User: The target is the plasmid stabilization system protein ParE, from Pseudomonadota.

Target sequence: MQLEWTQFALQDVERLSKFLFIRNPEAARKVVIMLADAPEMLLLHPQVGPPDESWYPREVRSLFVGSYEMIYELTDSHIIILRIWHTKEDR

Starting binder: MTKDEKIEDEAYELAREAFDIFLKALLGKKSGKASLKELKKDLKELKKLHKKFRKAAKKVEDEDVANQLSKYLGSFEKLVDEAEELLEALQ

Computed backbone of the complex, before any changes:
């Protein structure tokens, strides 16, 4: 099982952390490390996140990390981080 | 704007540049898109920005500005430490 990041997911981390940096540089540092490391648990527990059936037939799930939601897709061979949102953010 | 306030603005921009470099390095490593050569280059540039920050901070005479710069400096040092850890993990 391999963990991959889409370009959109990488851009989401950049967007969220740069917004936070303006207000609190130390918090921004901690958040980017937390978000970068959080998906590692999915290698052990790939189905831990609740599914979003609206993506059917793709298996898409959410991993909640602090105030953030990481949207991921699970395939036979990959865990793919698709998007990352702040939980109070409109989608 | 006072001399010390101008130094504070310059120091903030150095800290932001450092954060942007650290973020690129972190996400590059986690996504598998960064090479060892690129991480070494990023760490070298981060250390260069840290040195510039320290030089700017030494010029400050106002105690309130000095206290604020000390907070940025602490966060900056942690960024350098963590970038070094990223590089060590690849070697």
């Amino acid at each position: 099982m391999q963990l991959e990041w889409t370009q959109f997911a990488l851009q989401d981390v950049e967007r969220l952390s740069k917004f936070l940096f303006i207000r609190n540089p130390e918090a921004a540092r901690k958040v980017v490390i937390m978000l970068a490391d959080a998906p590692e648990m999915l290698l052990l527990h790939p189905q831990v996140g609740p599914p979003d059936e609206s993506w059917y037939p793709r298996e898409v799930r959410s991993l909640f990390v602090g105030s953030y939601e990481m949207i991921y897709e699970l395939t036979d061979s990959h865990i793919i981080i698709l998007r990352i949102w702040h939980t109070k953010e409109d989608r | 704007m006072t001399k010390d306030e101008k130094i504070e603005d310059e120091a903030y921009e150095l800290a932001r540049e450092a954060f942007d470099i650290f973020l690129k390095a972190l996400l590059g490593k986690k996504s598998g898109k960064a090479s060892l050569k690129e991480l070494k280059k990023d760490l070298k540039e981060l250390k260069k920005l840290h040195k510039k920050f320290r030089k700017a901070a030494k010029k400050v005479e106002d105690e309130d500005v000095a206290n604020q710069l000390s907070k940025y400096l602490g966060s900056f040092e942690k960024l350098v430490d963590e970038a070094e850890e990223l590089l060590e993990a690849l070697q």

Model: Every structure and effect on binding here is a model's prediction, with no assay behind it.

User: If the binder's only changes were glutamine in place of Asp20 and tyrosine in place of Phe22, would binding remain the same?

Model: No, predicted binding falls sharply. On the binder's first helix, Phe22 rests against target Ile33, which tyrosine only grazes, and Gln20 loses aspartate's faint contact with target Lys18. The added hydroxyl may suit that nonpolar patch poorly, though either swap could be responsible. The starting design remains the running best.

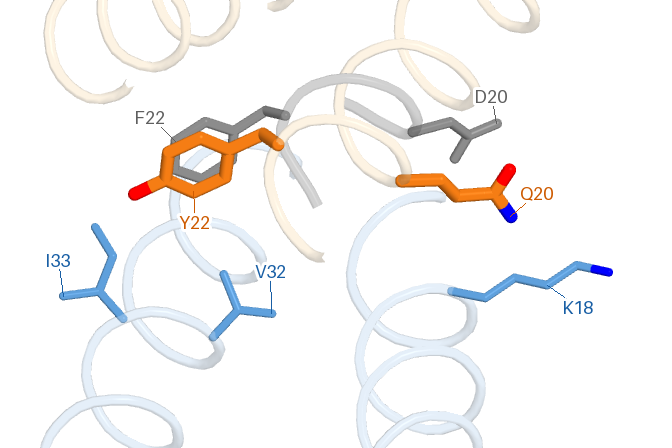
Tyr22 and Gln20 near target Lys18, Val32 and Ile33, with old side chains gray, new ones orange and target residues blue. Each close-up shows one of several predicted models, with close polar atoms joined by dashes; the description keeps to bonds found in a majority of the models.

User: Does a variant with tyrosine in place of both Lys78 and Leu79 lose affinity?

Model: Yes, much of its predicted affinity. These third-helix tyrosines hydrogen-bond to target Arg29 and the backbone of target Pro25, respectively. But Lys78's salt bridge to target Glu26 disappears, as do the contacts of binder Tyr72 and Ser75, suggesting that two bulky rings unsettle this helix.

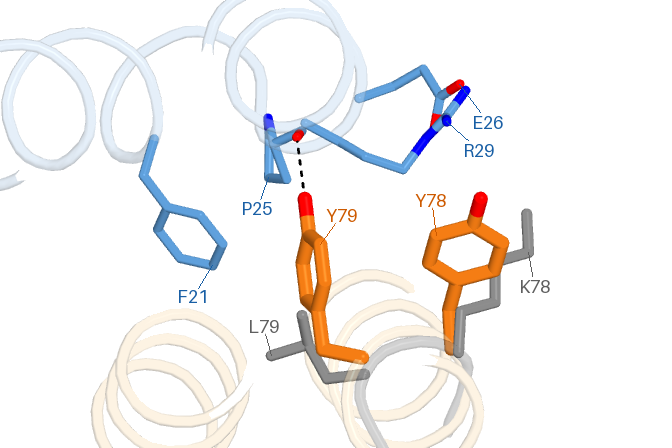
Tyr78 and Tyr79 near target Pro25, Glu26 and Arg29, with the old binder overlaid on the new pose.

User: Would I regret ordering aspartate in place of Phe19, with isoleucine in place of both Ser75 and Leu79?

Model: Probably; modelled binding gets far worse. Phe19, on the first helix, nestles among target Ser17, Phe21, Ala28 and Val32. Aspartate hydrogen-bonds to that serine but loses the last two, plausibly a costly trade. Ile75 meets target Pro25 without serine's hydrogen bond to target Glu26, and Ile79 only skims target Arg29.

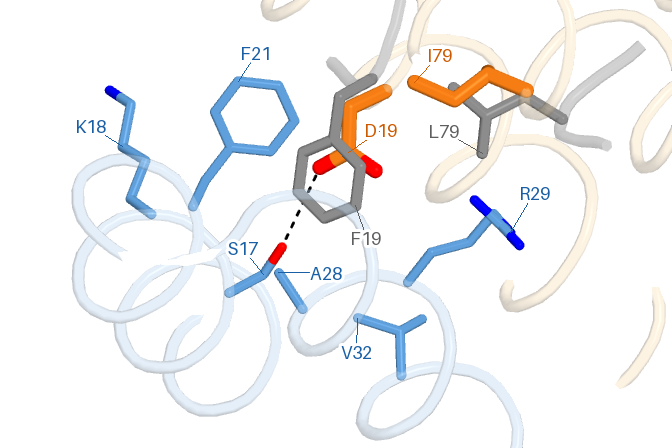
Asp19 and Ile79 with target Ser17, Phe21, Ala28, Arg29 and Val32.

User: Say whether glutamate in place of Phe19, with glutamine in place of Ser75, hurts or helps binding.

Model: It hurts badly in the prediction. No reliable bound arrangement emerges, so new contacts can't be described. Putting a charge into Phe19's largely nonpolar site is again a likely cause.

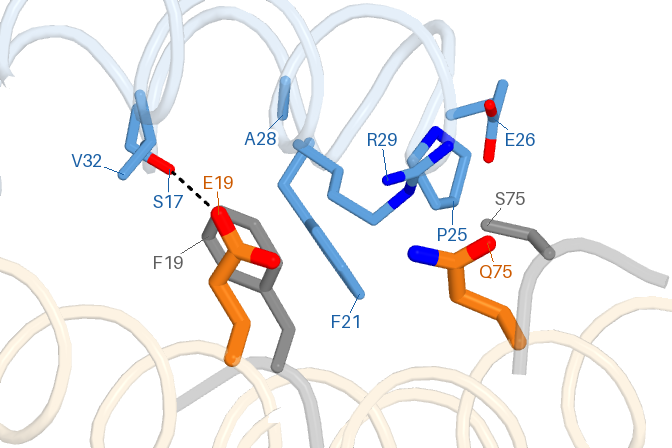
Glu19 and Gln75 with target Phe21, Glu26, Ala28 and Val32.

User: Could arginine in place of Leu26 and tyrosine in place of Leu79 cost the binder some grip?

Model: Yes, the predicted grip loosens. First-helix Leu26 lies against target Val32, Ile33 and Ala36. Arginine keeps the first two and pairs with target Asp37, but binder Lys30 loses its own bridge there. Tyr79 adds contacts with target Phe21 and Pro25, while binder Ser75 loses its hydrogen bond. The gains apparently don't cover the losses.

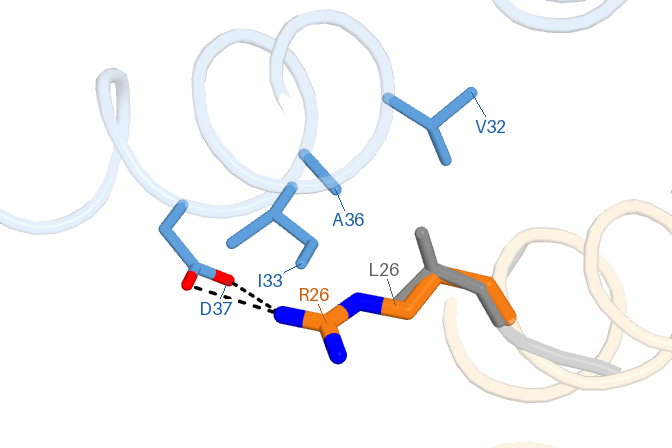
Arg26 with target Val32, Ile33, Ala36 and Asp37.

User: If methionine in place of Arg16 and glutamine in place of Glu38 were the only differences from the running best, would binding hold steady?

Model: No, it is predicted to increase, making this the running best. Met16, on the first helix, leans on target Phe21 as arginine did, and binder Phe19 and Asp20 now press against target Lys18. Removing a positive charge near that lysine may help. Position 38, on the second helix, has no lasting target contact either way, but could still contribute.

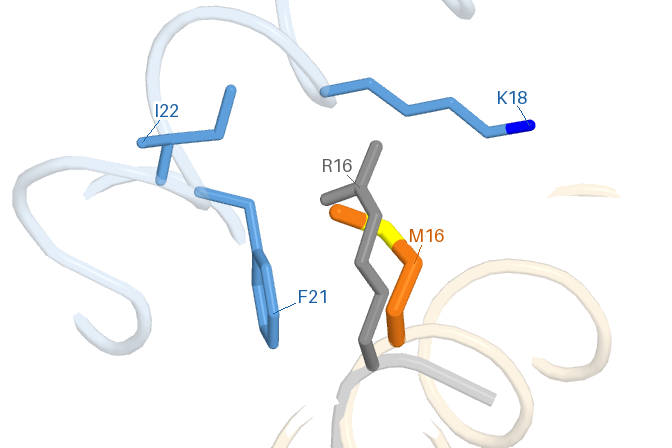
Met16 with target Lys18, Phe21 and Ile22.

User: Does the variant with tyrosine in place of Asp20 and histidine in place of Ser75 lose affinity?

Model: Yes, predicted affinity drops. His75 reaches target Pro25 and Glu26 more fully than serine, hydrogen-bonding to the glutamate. Tyr20, however, trades a salt bridge with target Lys18 for contact with target Glu14, and binder Phe19 and Phe22 each lose a contact. The first helix may sit less snugly.

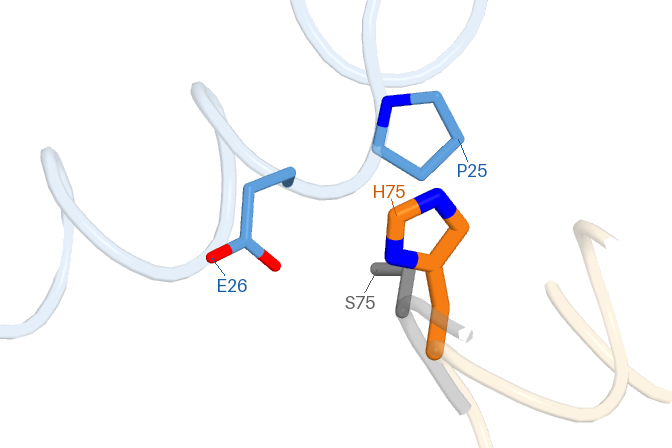
His75 with target Pro25 and Glu26.

User: Would I regret isoleucine in place of Leu26, threonine in place of Ser75 and aspartate in place of Glu82?

Model: No, computed binding improves, and all three carry forward. Where serine made only glancing contact, Thr75 fits against target Pro25, Glu26 and Arg29, hydrogen-bonding to the glutamate's side chain and backbone. Asp82, on the third helix, preserves the salt bridge to target Arg29, while Ile26 keeps only target Val32. Threonine's hydroxyl and methyl offer a plausible explanation, but no variant isolates that swap.

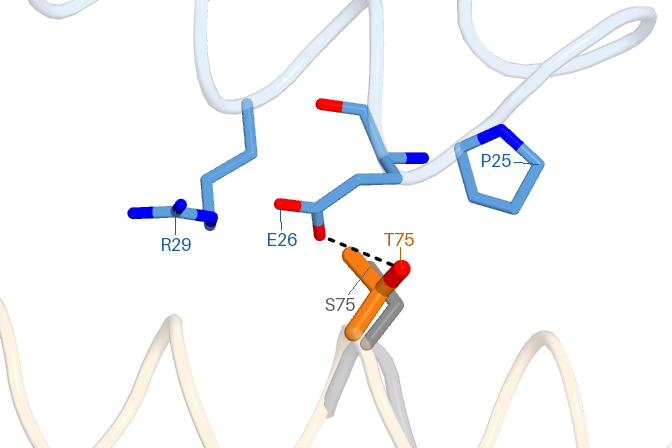
Thr75 with target Pro25, Glu26 and Arg29.

User: Do tyrosine in place of Phe19, aspartate in place of Ile26 and lysine in place of Tyr72 hurt or help?

Model: They hurt greatly in the model, which finds no trustworthy pose. The original residues cover target Phe21, Pro25, Ala28 and Val32, so adding a hydroxyl and two charges probably mismatches that nonpolar surface.

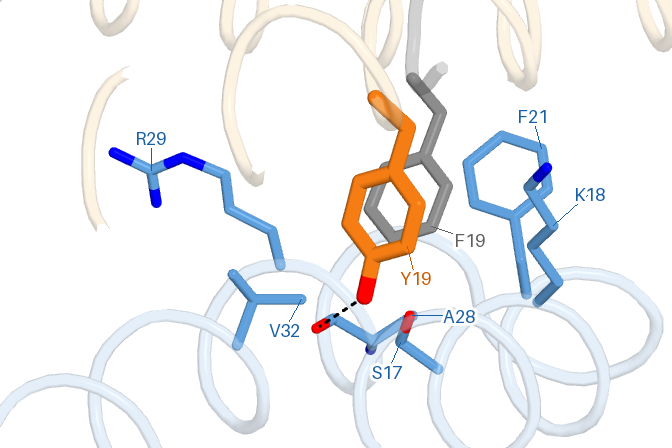
Tyr19 with target Ser17, Phe21, Ala28 and Val32.

User: Could tyrosine in place of Phe19, with threonine in place of Asp82, weaken the grip?

Model: Yes, a looser grip is expected. Tyr19 hydrogen-bonds to target Ser17 and the backbone of target Ala28 but loses target Val32. Thr82 gives up the salt bridge to target Arg29. Either could matter, though the result fits a preference for a plain nonpolar ring at 19.

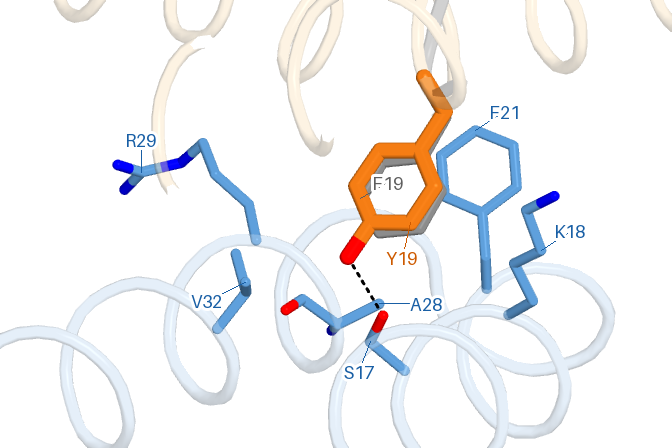
Tyr19 with target Ser17, Lys18, Phe21, Ala28 and Val32.

User: With only alanine in place of Lys30 and valine in place of Leu39, would binding remain the same?

Model: No, predicted binding increases, and this becomes the running best. Ala30, late in the first helix, still touches target Trp5 and Ala36, though lysine's hydrogen bond and its salt bridge to target Glu40 are gone. Binder Ser31 now meets target Trp5 and Leu10, so a smaller neighbor may allow a closer approach. Second-helix position 39 has no persistent target contact before or after, leaving its share unknown.

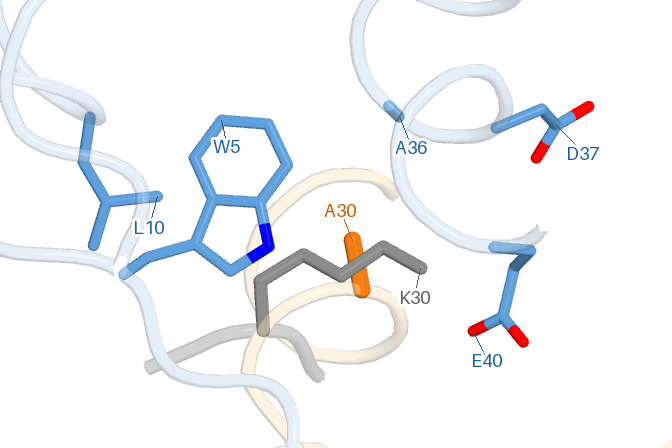
Ala30 with target Trp5, Leu10, Ala36 and Glu40.

User: Does the variant with lysine in place of Glu10 and phenylalanine in place of Tyr72 lose affinity?

Model: No, predicted affinity is roughly preserved, so the running best stands. Phe72 lacks tyrosine's hydrogen bonds to the backbone of target Phe21 and Ile22, but lies against both residues and target Pro25. Nonpolar contact may compensate. Position 10, on the first helix, stays clear of the target.

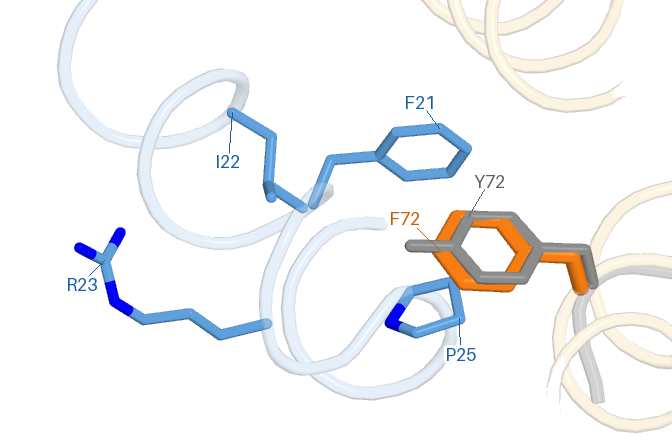
Phe72 with target Phe21, Ile22 and Pro25.

User: Is asparagine in place of Asp20, with valine in place of Phe22, something I'd regret ordering?

Model: Not really; modelled binding is about unchanged, and neither swap is kept. Asn20 holds target Lys18 by a hydrogen bond instead of a salt bridge, and removes a negative charge near target Glu14. Val22 loses the ring's contacts with target Arg29, Val32 and Ile33. The contacts don't explain why that loss is tolerated.

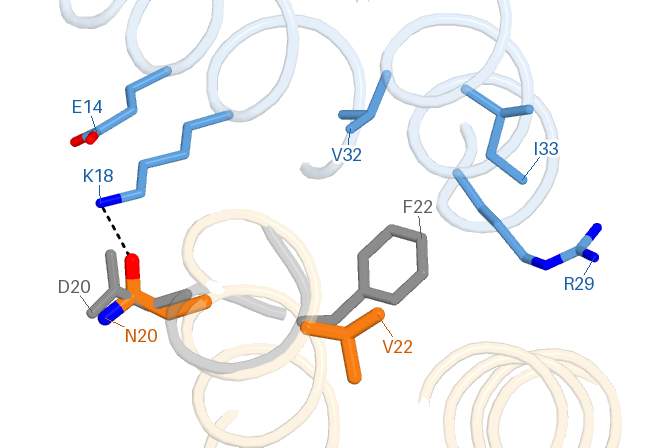
Asn20 and Val22 with target Glu14, Lys18, Arg29, Val32 and Ile33.

User: Say whether lysine in place of Glu61, phenylalanine in place of Tyr72 and alanine in place of Lys78 hurt or help.

Model: Neither, by prediction, so the running best stays. Position 61 sits in a loop, off the interface, and Phe72 behaves as before. Ala78 loses the attraction to target Glu26 but also the repulsion from target Arg29, which may cancel out.

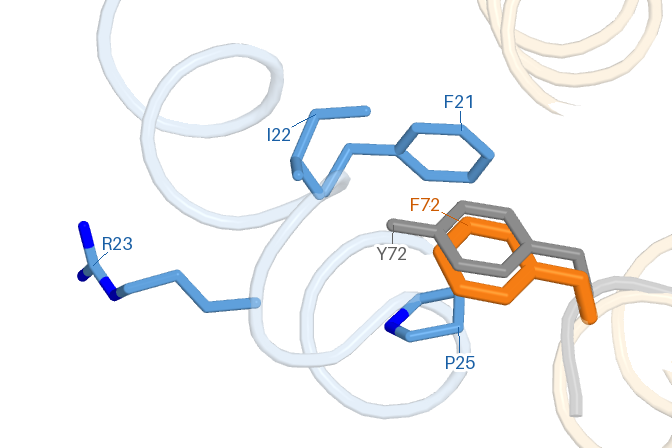
Phe72 with target Phe21, Ile22, Arg23 and Pro25.

User: Could glutamine in place of Met16 and asparagine in place of Asp82 cost some grip?

Model: No, the computed grip stays about the same, leaving the running best in place. Gln16 keeps target Phe21 but loses target Lys18. Asn82 hydrogen-bonds to target Arg29, suggesting that a neutral partner can stand in for the salt bridge.

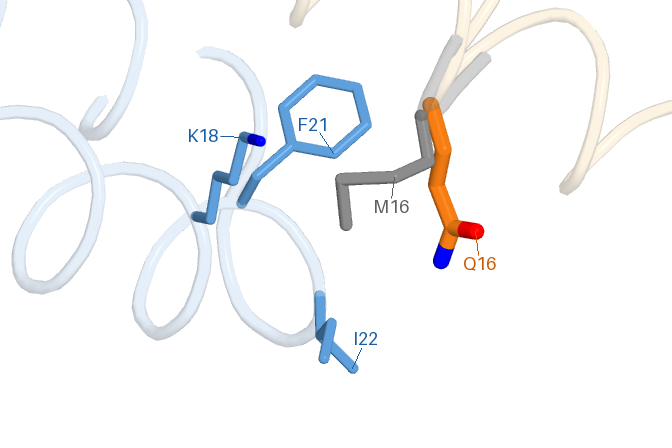
Gln16 with target Lys18, Phe21 and Ile22.

User: Would binding remain the same with just asparagine in place of Leu23 and valine in place of Tyr72?

Model: Yes, approximately, in the prediction; neither swap carries forward. First-helix Asn23 keeps leucine's contacts with target Glu14 and Val32, loses target Val13 and hydrogen-bonds to target Ser17. Val72 loses tyrosine's hydrogen bonds and only brushes target Pro25, so the ring appears dispensable here.

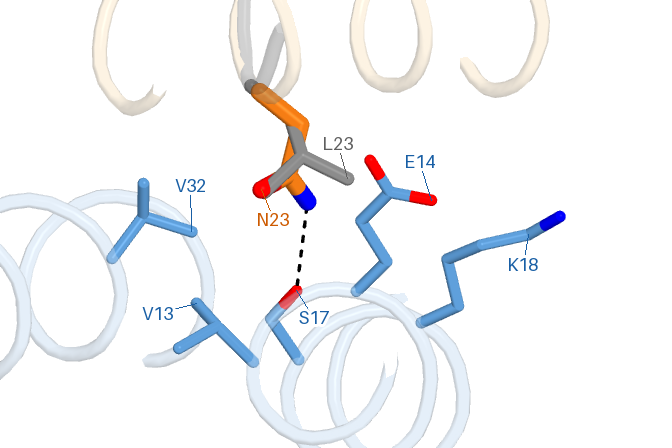
Asn23 with target Val13, Glu14, Ser17 and Val32.

User: Does the variant with glutamate in place of Phe22 and isoleucine in place of Lys71 lose affinity?

Model: Yes, the predicted loss is large. Glu22 leaves target Val32 and Ile33 and scarcely reaches target Arg29. Third-helix Ile71 loses lysine's slight contact with target Pro25, and binder Tyr72 loses its hydrogen bonds. Since valine is tolerated at 22, polarity seems a likelier problem than the missing ring.

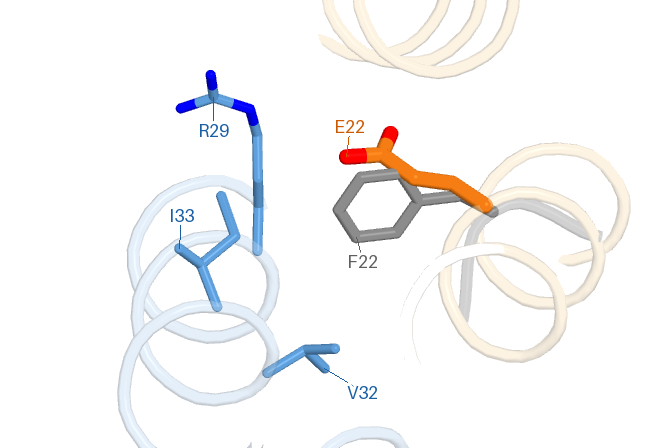
Glu22 with target Arg29, Val32 and Ile33.

User: Which design is best overall, and what does this target want?

Model: The best carries Met16, Ile26, Ala30, Gln38, Val39, Thr75 and Asp82. It is predicted to bind far better than the start, with a confidently modelled interface.

Final binder: MTKDEKIEDEAYELAMEAFDIFLKAILGKASGKASLKQVKKDLKELKKLHKKFRKAAKKVEDEDVANQLSKYLGTFEKLVDDAEELLEALQ

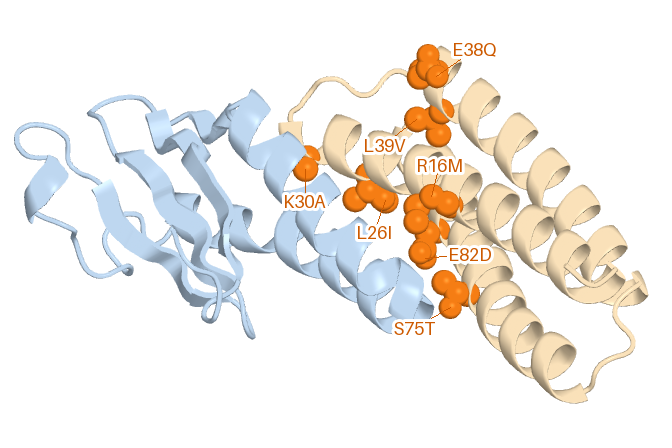
The final complex, with the target pale blue, the binder pale orange and side chains that differ from the start as orange spheres.

Because the swaps come in groups, single-position preferences are inferences. On the binder's first helix, the predictions favor phenylalanine at 19, among target Phe21, Ala28 and Val32, and nonpolar side chains at 22 and 26, toward target Val32 and Ile33. Leu23 and Leu27 extend that surface to target Val13 and Leu10, though 23 tolerates asparagine. They also favor an uncharged residue at 16, aspartate or asparagine at 20 for target Lys18, and a small residue at 30 beside target Trp5.

On the third helix, they favor threonine at 75 for target Pro25 and Glu26, with leucine at 79 and an acid or asparagine at 82 for target Arg29. Position 72 accepts tyrosine, phenylalanine or valine, and 78 accepts alanine.

The predictions argue against charges or hydroxyls at 19 and 22, charges at 26, tyrosine at 79, and trading nonpolar contact at 19 for an extra hydrogen bond.